# Redesigning an antibody Fv against a Terrabacteria RNA-binding protein

Target, an RNA-binding protein from the Terrabacteria group (possibly a single domain): MDKLGKILPQVLRRQPGGGRLLGTQVAVAFRSIIGAEPARLCDEVELRSGTLLVTTSSPALAHQLRLDAETIVERLNGLDLGRRVRALRVRIGRSTVVD

Starting Fv, numbered sequentially along each chain: VH: EVQLVESGGGVVQPGRSLRLSCAASGFTFSSYAMHWVRQAPGKGLEWVAVILSDGDNKYYADSVKGRFTISRDNSKSTLYLQMNNLRAEDTAVYYCARDKQENINPYITIPIILDYWGQGTLVTVSS VL: QSVLTQPPSVSAAPGQKVTISCSGSSSNIVFFSVSWYQQLPGTAPKLLIYDNNKRPSGIPDRFSGSKSGTSATLGITGLQTGDEADYYCGTNQFLKQILVFGGGTKLTVL

Predicted structure:
């Protein structure tokens, strides 16, 4: 396998229901591209109408993702996952503080 | 015991080429990503390149892109660095180093941790 | 563009404690774990700390590491003359499969 994009979709497509997992494939690819450690700060990752919406409680991560948004979108589309990502949007989620 | 032994260093003129080798023993070479790190005389460490265990996934520091090529021969447990169009700034001790993590997945950005290092080989580029 | 910044030198007497700082940014140290390397005079570097605070086998527990925000710290207690060396922090650059090192800190044991 000579490209990252060809390997990842083949692995995911071996699962039952592979077609319904395409949005999940983009979310998994996103988490892999940015790394496991920063990915843990992403509370939600969802593809909606070509826009990858990322929710994080970290303002620092939100800033970094916005700076690198074009690069991330290019890498996601280079994987040829069957869904095109047109944009990355980042929302800052709030922690609920109890007591 | 894990051993890494570099060779191929020497004195060369600017614009010339040199090929470094690193002989590995004491571990399953084909399961590990391998790195080159250099250190100019009296200076700090500079990461140079990595090649993943499959031999196809390679990444380079910006300072050497287009001039250096990392490669490996898993059947000989040997890592290589082909250095073309050498410059005075390339003068350094060159270390080969093993990545701690086995079977690195190219999809995942993971911490780079260099757990074993060779003794280094000196490359001097002088006019 | 972010560079890991270390003090150029630190010193202390045998038996004492020192700390060595490593300052970075959100493009490296904030989001990625830090490793530390020891380079004794005339030798190759050796892994001292990985994953911010873990020690490889054979590294005594008087060596410790921590990370907070944009900074990581190497701590050395019970200093010995054999600890005199250069110390480097290292971590990943965001979105890249590359390692960045700090500039190094020379530890002198008086």
């Amino acid at each position: 396998m000579d490209k990252l994009g060809k390997i990842l979709p083949q692995v995911l497509r071996r699962q039952p229901g592979g077609g319904r997992l395409l949005g999940t494939q983009v979310a998994v690819a996103f988490r892999s591209i940015i790394g496991a450690e920063p990915a843990r700060l992403c509370d939600e990752v969802e593809l909606r109408s070509g826009t990858l919406l990322v929710t994080t409680s970290s303002p620092a991560l939100a800033h970094q993702l916005r700076l690198d948004a074009e690069t991330i979108v290019e890498r996601l589309n280079g994987l040829d996952l069957g869904r095109r990502v047109r944009a990355l949007r980042v929302r800052i989620g709030r922690s609920t503080v109890v007591d | 015991e894990v051993q890494l032994v570099e060779s191929g260093g020497g004195v060369v003129q600017p614009g010339r080429s040199l090929r470094l080798s690193c002989a590995a023993s004491g571990f399953t070479f084909s399961s590990y990503a391998m790195h080159w790190v250099r250190q100019a005389p009296g200076k700090g460490l500079e990461w140079v390149a990595v090649i993943l265990s499959d031999g196809d996934n390679k990444y380079y520091a910006d300072s050497v892109k287009g001039r250096f090529t990392i490669s490996r021969d898993n059947s000989k447990s040997t890592l290589y660095l082909q250095m073309n169009n050498l410059r005075a700034e390339d003068t350094a001790v060159y270390y080969c180093a093993r990545d701690k993590q086995e079977n690195i997945n190219p999809y995942i950005t993971i911490p780079i941790i260099l757990d074993y290092w060779g003794q280094g080989t000196l490359v001097t580029v002088s006019s | 563009q972010s560079v890991l910044t270390q003090p150029p030198s630190v010193s202390a007497a045998p038996g004492q404690k020192v700390t060595i700082s490593c300052s970075g940014s959100s493009s490296n140290i904030v989001f990625f774990s830090v490793s530390w390397y020891q380079q004794l005079p005339g030798t190759a570097p050796k892994l001292l700390i990985y994953d911010n605070n873990k020690r490889p086998s054979g590294i005594p527990d008087r060596f410790s590491g921590s990370k907070s925000g944009t900074s990581a710290t190497l701590g050395i207690t019970g200093l010995q003359t054999g600890d005199e060396a250069d110390y480097y922090c290292g971590t990943n650059q965001f979105l890249k499969q590359i390692l960045v090192f700090g500039g190094g800190t020379k530890l002198t044991v008086l």

All structures and binding outcomes here are computed, and none has been checked by experiment.

## Round 1: VH Tyr107→Phe + VH Thr109→Ser

Both positions lie in CDR-H3. VH Tyr107 rests against target Leu4, Ile7 and Leu8, while VH Thr109 hydrogen-bonds to the backbone of target Ser32 and Ile33. Predicted binding is about the same, so the starting design remains the parent, the best design so far.

VH Phe107 moves to target Leu79, and VH Ser109 keeps only the Ile33 bond. The ring may simply be trading one hydrophobic partner for another.

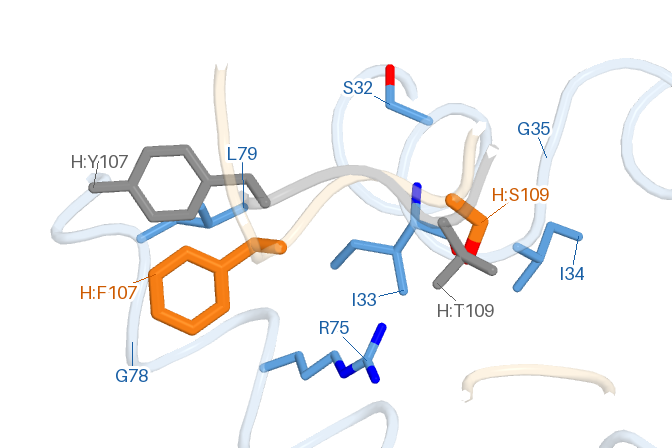
VH Tyr107→Phe + VH Thr109→Ser near target Ser32, Ile33 and Leu79, with the old binder overlaid on the new pose (old side chains gray, new orange, target blue). Throughout, dashed lines are the polar contacts of just the one model drawn; the text goes by what most predictions agree on, which may be fewer bonds.

## Round 2: VH Ile108→Tyr + VL Phe31→Leu + VL Leu95→Asp

VH Ile108 grazes target Ser32. VL Phe31, in CDR-L1, covers target Pro38, Leu41, Ala60 and Leu61. VL Leu95, in CDR-L3, nestles among target Ile33, Ile34, Asp68, Thr71 and Ile72, its backbone bonded to Arg75. Predicted affinity is lower, and the parent stays.

The variant cannot be placed reliably. An aspartate among isoleucines and beside target Asp68 is a plausible cause, though any of the replacements could contribute.

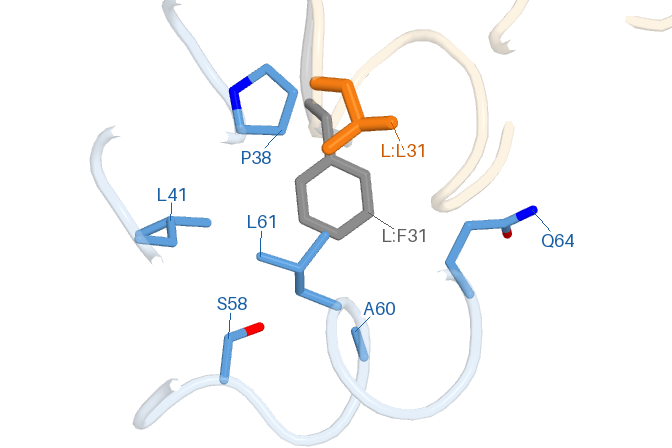
VL Phe31→Leu near target Pro38, Leu41 and Leu61, with the variant overlaid on the parent's pose.

## Round 3: VH Tyr107→Phe + VL Ser33→Thr

VH Tyr107 lies on target Leu4, Ile7 and Leu8, and the backbone of VL Ser33 bonds to target Glu37. Predicted binding hardly changes, and neither replacement is kept.

VH Phe107 skims target Gly5, Ser32, Ile33 and Leu79, and VL Thr33 only brushes Glu37. The original contacts appear dispensable.

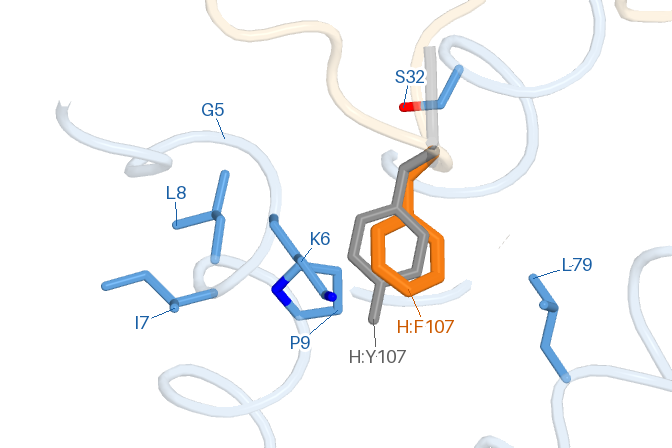
VH Tyr107→Phe near target Gly5, Ser32 and Leu79.

## Round 4: VH Asn105→Phe

VH Asn105, in CDR-H3, has no lasting contact with the target. With phenylalanine, predicted affinity is similar, and the parent stands.

The ring reaches target Ile7, but this small hydrophobic contact seems insufficient alone.

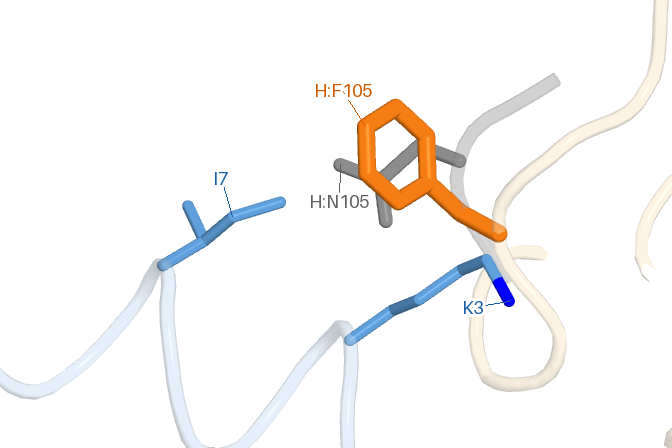
VH Asn105→Phe beside target Lys3 and Ile7.

## Round 5: VH Pro106→Leu + VH Thr109→Asp

VH Pro106 lightly touches target Leu4, and VH Thr109 bonds to the backbone of target Ser32 and Ile33. Predicted binding stays level, leaving the parent in place.

The pose shifts: VH Leu106 loses touch, VH Asp109 grazes target Ala36, and VL Ser33 gains a hydrogen bond to target Glu37. That rearrangement may offset the lost bonds.

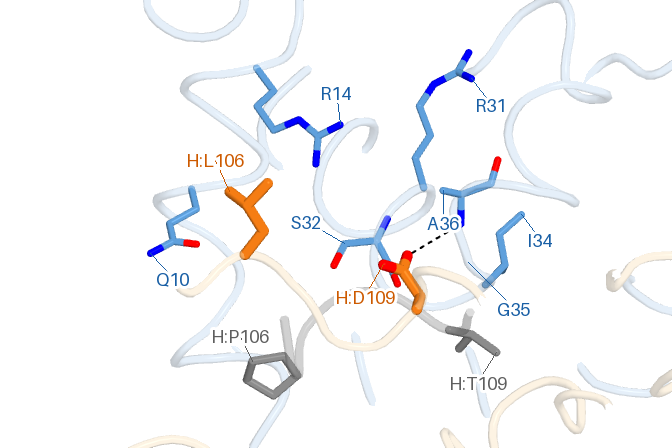
VH Pro106→Leu + VH Thr109→Asp near target Ser32, Gly35 and Ala36.

## Round 6: VL Phe31→Trp + VL Ser33→Arg + VL Phe94→Gln

VL Phe31 covers the target patch around Pro38 and Leu61, and VL Ser33 bonds to target Glu37. VL Phe94, in CDR-L3, meets target Ile34, Pro38, Gln64 and Asp68. Predicted binding is weaker, so the variant is dropped.

No dependable pose emerges. Enlarging one ring while exchanging the other for a polar amide may spoil their shared fit around target Pro38, although the arginine's effect cannot be separated.

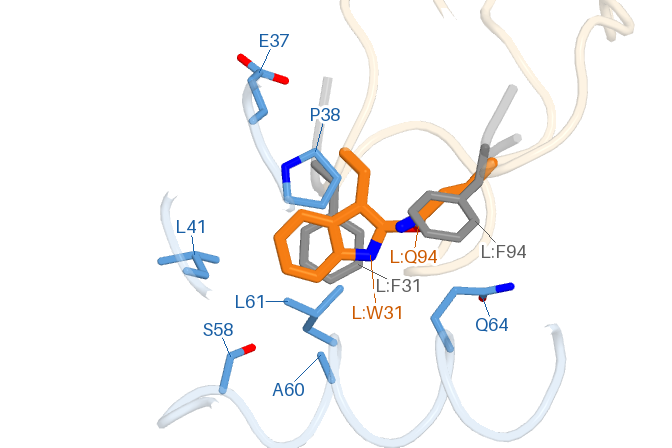
VL Phe31→Trp + VL Phe94→Gln near target Pro38, Leu61 and Gln64.

## Round 7: VH Asn105→Phe + VH Ile108→Phe

VH Asn105 makes no steady contact, and VH Ile108 just reaches target Ser32. Predicted affinity rises, and this variant becomes the parent.

VH Phe105 lies against target Leu8, Pro9 and Leu79, and VH Phe108 against Pro9, Leu12, Ser32 and Ile33. VH Asp54 and Asp56 gain salt bridges to target Lys6, while VH Tyr107 meets target Arg75. The rings probably bury more hydrophobic surface. Since VH Phe105 alone made no difference in round 4, the gain seems to need VH Phe108, by itself or in partnership.

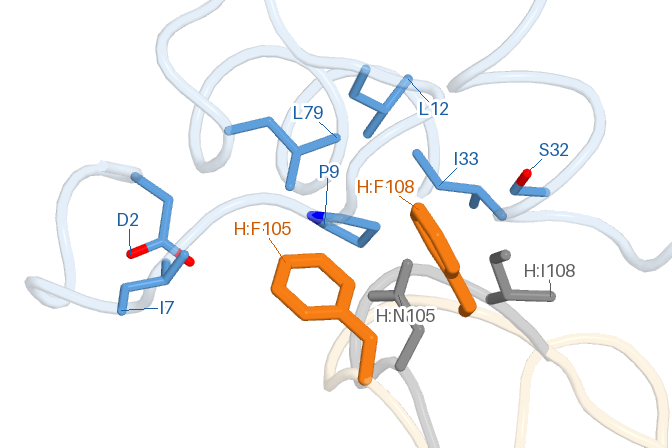
VH Asn105→Phe + VH Ile108→Phe near target Pro9, Leu12, Ile33 and Leu79, with the old binder overlaid on the new pose.

## Round 8: VL Phe32→Leu

VL Phe32, in CDR-L1, leans on target Pro38. Predicted binding is much stronger, and the leucine is carried forward.

VL Leu32 itself only brushes target Glu37. VL Phe31 exchanges target Leu41 for Gln64, and VL Asn52 replaces VL Ser33 as a hydrogen-bond partner of Glu37. The VH Asp56 salt bridge disappears. A smaller side chain may let its neighbors settle better, but the contacts do not explain so large a gain.

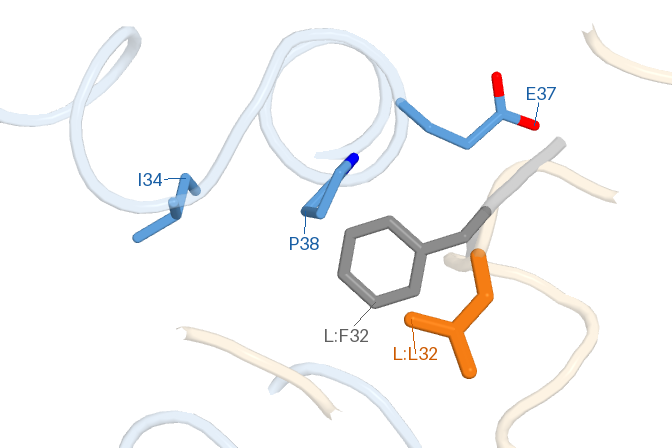
VL Phe32→Leu beside target Glu37 and Pro38.

## Round 9: VH Tyr107→His + VH Phe108→Leu

VH Tyr107 now contacts target Leu4, Arg75, Gly78 and Leu79, with a backbone bond to Arg75. VH Phe108 spans target Pro9, Leu12, Ser32 and Ile33. Predicted affinity falls, and the parent is retained.

VH His107 touches only target Met1, while VH Leu108 meets Leu4, Ser32 and Ile33. VH Phe105 loses target Pro9 and Leu79, and the VH Asp54 salt bridge breaks. Together, the more polar and the smaller side chain probably loosen the loop's hydrophobic cluster.

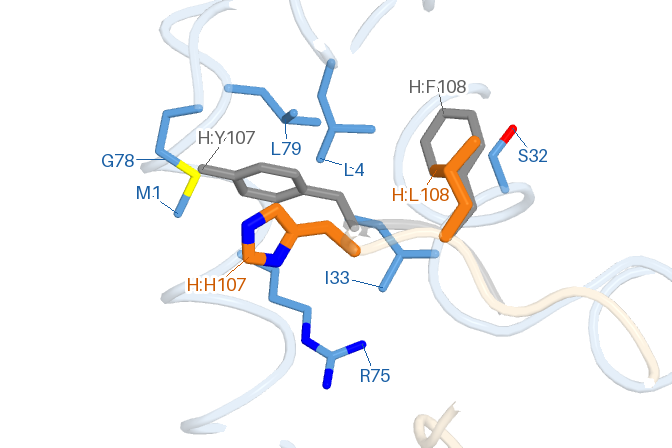
VH Tyr107→His + VH Phe108→Leu near target Met1, Leu4, Ile33 and Arg75.

## Round 10: VL Leu95→Gln

VL Leu95 sits among target Ile33, Ile34, Asp68, Thr71 and Ile72. Predicted binding becomes much weaker, and leucine stays.

Glutamine keeps the backbone bond to target Arg75 and adds another hydrogen bond to it, but retains packing only with Ile34 and Ile72. Neighbors suffer too: VL Phe94 loses target Asp68, and VH Thr109 loses a backbone bond to target Ile33. An extra hydrogen bond apparently cannot repay the cost of a polar group in this largely hydrophobic pocket.

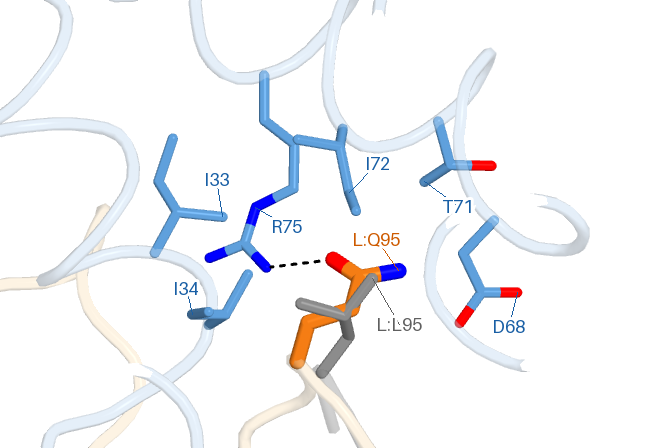
VL Leu95→Gln among target Ile33, Ile34, Ile72 and Arg75.

## Round 11: VH Phe105→Ile + VL Phe31→His

VH Phe105 contacts target Pro9 and Leu79, and VL Phe31 covers target Pro38, Ala60, Leu61 and Gln64. Predicted affinity drops sharply, so both phenylalanines remain.

VH Ile105 meets target Ile7, and VL His31 makes only glancing contacts. VH Phe108 gains target Leu79 but loses Pro9 and Leu12, and the VH Asp54 salt bridge goes. A polar ring probably suits the VL site poorly, though both chains are disturbed.

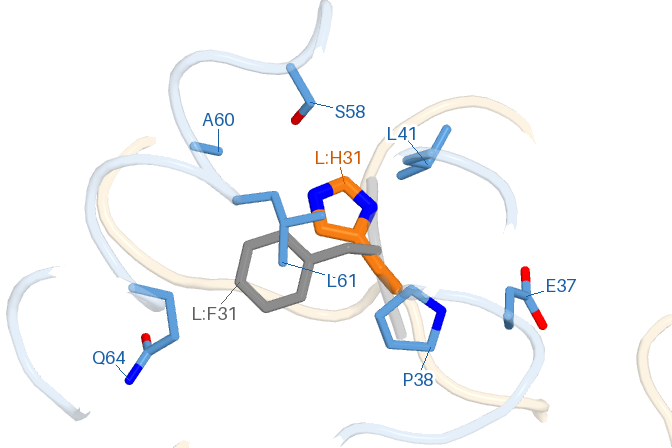
VL Phe31→His near target Pro38, Ala60 and Leu61.

## Round 12: VH Asp54→Asn + VH Tyr107→Phe

VH Asp54, in CDR-H2, forms a salt bridge with target Lys6. VH Tyr107 lies against target Leu4, Arg75, Gly78 and Leu79. Predicted binding is essentially unchanged, as is the parent.

VH Asn54 loses contact, while VH Phe107 keeps target Gly78, Leu79 and the backbone bond to Arg75. Neither the salt bridge nor the tyrosine hydroxyl appears essential.

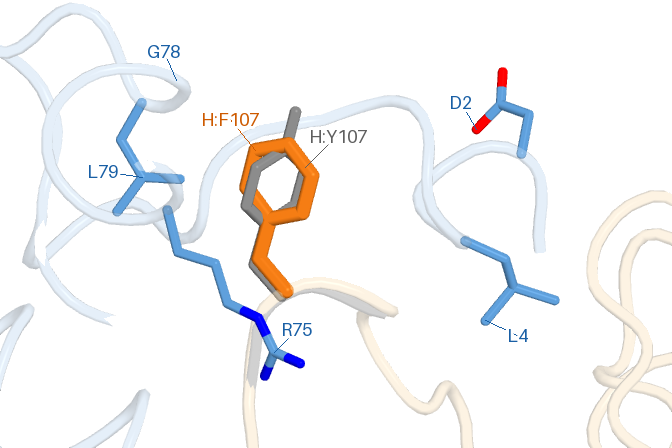
VH Tyr107→Phe near target Arg75, Gly78 and Leu79.

## Round 13: VH Ile104→Pro + VH Tyr107→Met + VL Ser27→Asn

VH Ile104 has no steady partner, VH Tyr107 lies by target Leu4, Arg75 and Leu79, and VL Ser27 grazes target Ala60. Predicted affinity is higher, and all three replacements enter the parent.

VH Met107 rests on target Arg75 and Leu79, preserving the backbone bond. VH Pro104 brushes target Leu4, and VL Asn27 still grazes Ala60. VH Phe108 gains target Leu8 and Leu79, VH Phe105 leaves Pro9 and Leu79 for Leu4, and the VH Asp54 salt bridge is lost. Rigid proline and flexible methionine may help CDR-H3 repack, but no replacement can be credited individually.

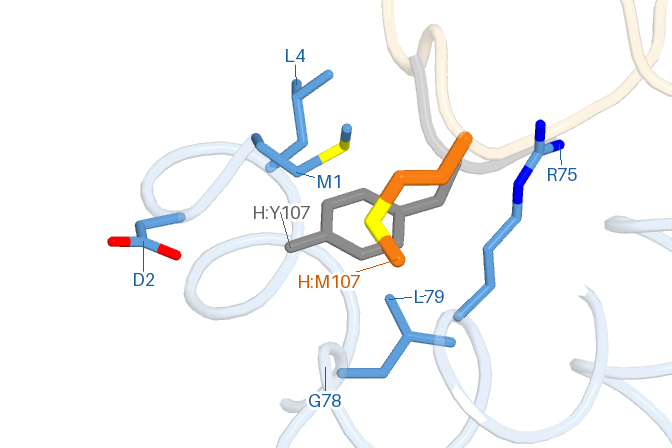
VH Tyr107→Met near target Leu4, Arg75 and Leu79.

## Round 14: VH Phe108→Leu + VL Phe94→Tyr

VH Phe108 contacts target Leu8, Ser32, Ile33 and Leu79. VL Phe94 fits among target Ile34, Pro38, Gln64, Leu65 and Asp68. Predicted binding is far weaker, and the parent holds.

The variant has no trustworthy pose. Leucine may underfill one site while tyrosine's hydroxyl crowds the other, and either effect could dominate.

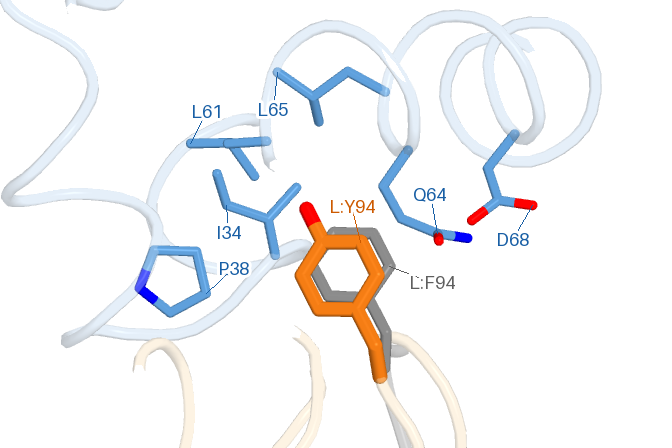
VL Phe94→Tyr near target Ile34, Pro38, Leu65 and Asp68.

## Round 15: VH Phe105→Asn + VH Phe108→Met + VL Leu95→Tyr

VH Phe105 covers target Leu4 and Ile7, VH Phe108 bridges target Leu8 and Ile33, and VL Leu95 fills its pocket beside target Ile72. Predicted affinity is much lower, and none is adopted.

VH Asn105 merely skims target Leu4, VH Met108 retains only Ser32, and VL Tyr95 loses Ile72. VH Met107 loses its Arg75 bond, and VH Thr109 its packing with target Ile34 and Gly35. Reduced hydrophobic burial across these sites is the likely cause.

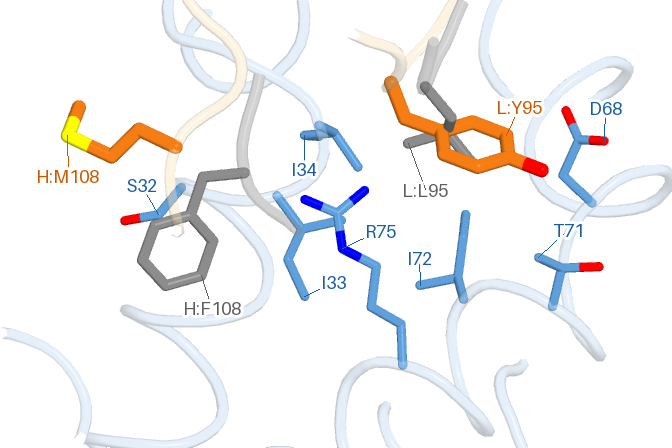
VL Leu95→Tyr + VH Phe108→Met near target Ser32, Ile33 and Ile72.

## Round 16: VL Leu95→Lys

VL Leu95 contacts target Ile33, Ile34, Asp68, Thr71 and Ile72. Predicted binding weakens greatly, and the parent is kept.

No reliable pose is found. Although target Asp68 offers an opposite charge, burying lysine among isoleucines is probably too costly, consistent with the glutamine result.

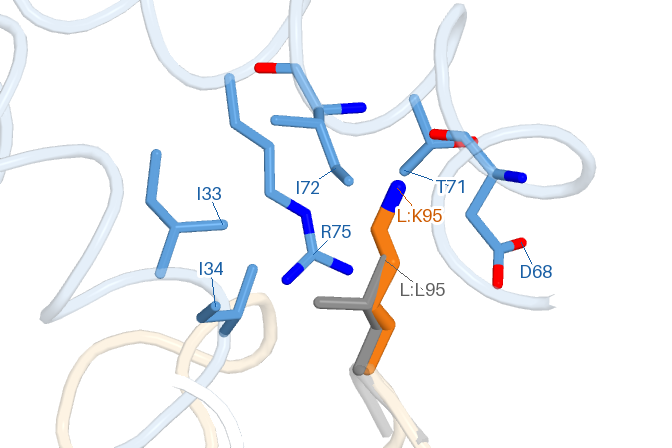
VL Leu95→Lys near target Ile34, Asp68 and Ile72, with the variant overlaid on the parent's pose.

## The final design

The best design comes from round 13 and carries VH Ile104→Pro + Asn105→Phe + Tyr107→Met + Ile108→Phe and VL Ser27→Asn + Phe32→Leu. Its interface is confidently modelled, and its predicted binding is far stronger than the starting Fv's.

Final sequence: VH: EVQLVESGGGVVQPGRSLRLSCAASGFTFSSYAMHWVRQAPGKGLEWVAVILSDGDNKYYADSVKGRFTISRDNSKSTLYLQMNNLRAEDTAVYYCARDKQENPFPMFTIPIILDYWGQGTLVTVSS VL: QSVLTQPPSVSAAPGQKVTISCSGSSNNIVFLSVSWYQQLPGTAPKLLIYDNNKRPSGIPDRFSGSKSGTSATLGITGLQTGDEADYYCGTNQFLKQILVFGGGTKLTVL

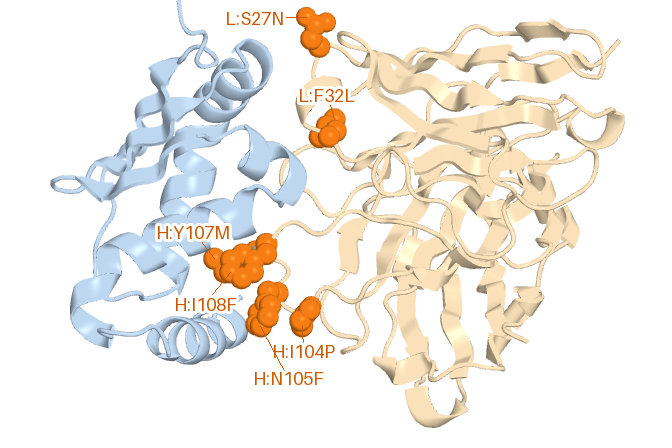
The whole final complex, with the target pale blue, the binder pale orange and side chains that differ from the start as orange spheres.

## What this target wants from a binder

The predictions favor well-fitted hydrophobic side chains against the target's helices. The clearest case is leucine at VL 95, beside target Ile33, Ile34 and Ile72. They also favor phenylalanine at VL 31 and VL 94, around target Pro38, and at VH 108, between target Leu8, Ile33 and Leu79, although these positions were only changed alongside others. VH Phe105 extends the coverage to target Leu4 and Ile7. Bigger is not always better: VL 32 prefers leucine to phenylalanine.

VH 107 accepts tyrosine, phenylalanine or methionine, with its backbone bonded to target Arg75. The final model's other polar contacts include VH Thr109 with the target backbone at Ser32 and Ile33, and VL Asn52 and framework VL Lys67 with target Glu37. Salt bridges to target Lys6 appear optional.

The predictions argue against polar or charged residues at VL 95, against shrinking VH Phe108 or altering VL Phe31 and Phe94, and against giving up hydrophobic packing for an extra hydrogen bond.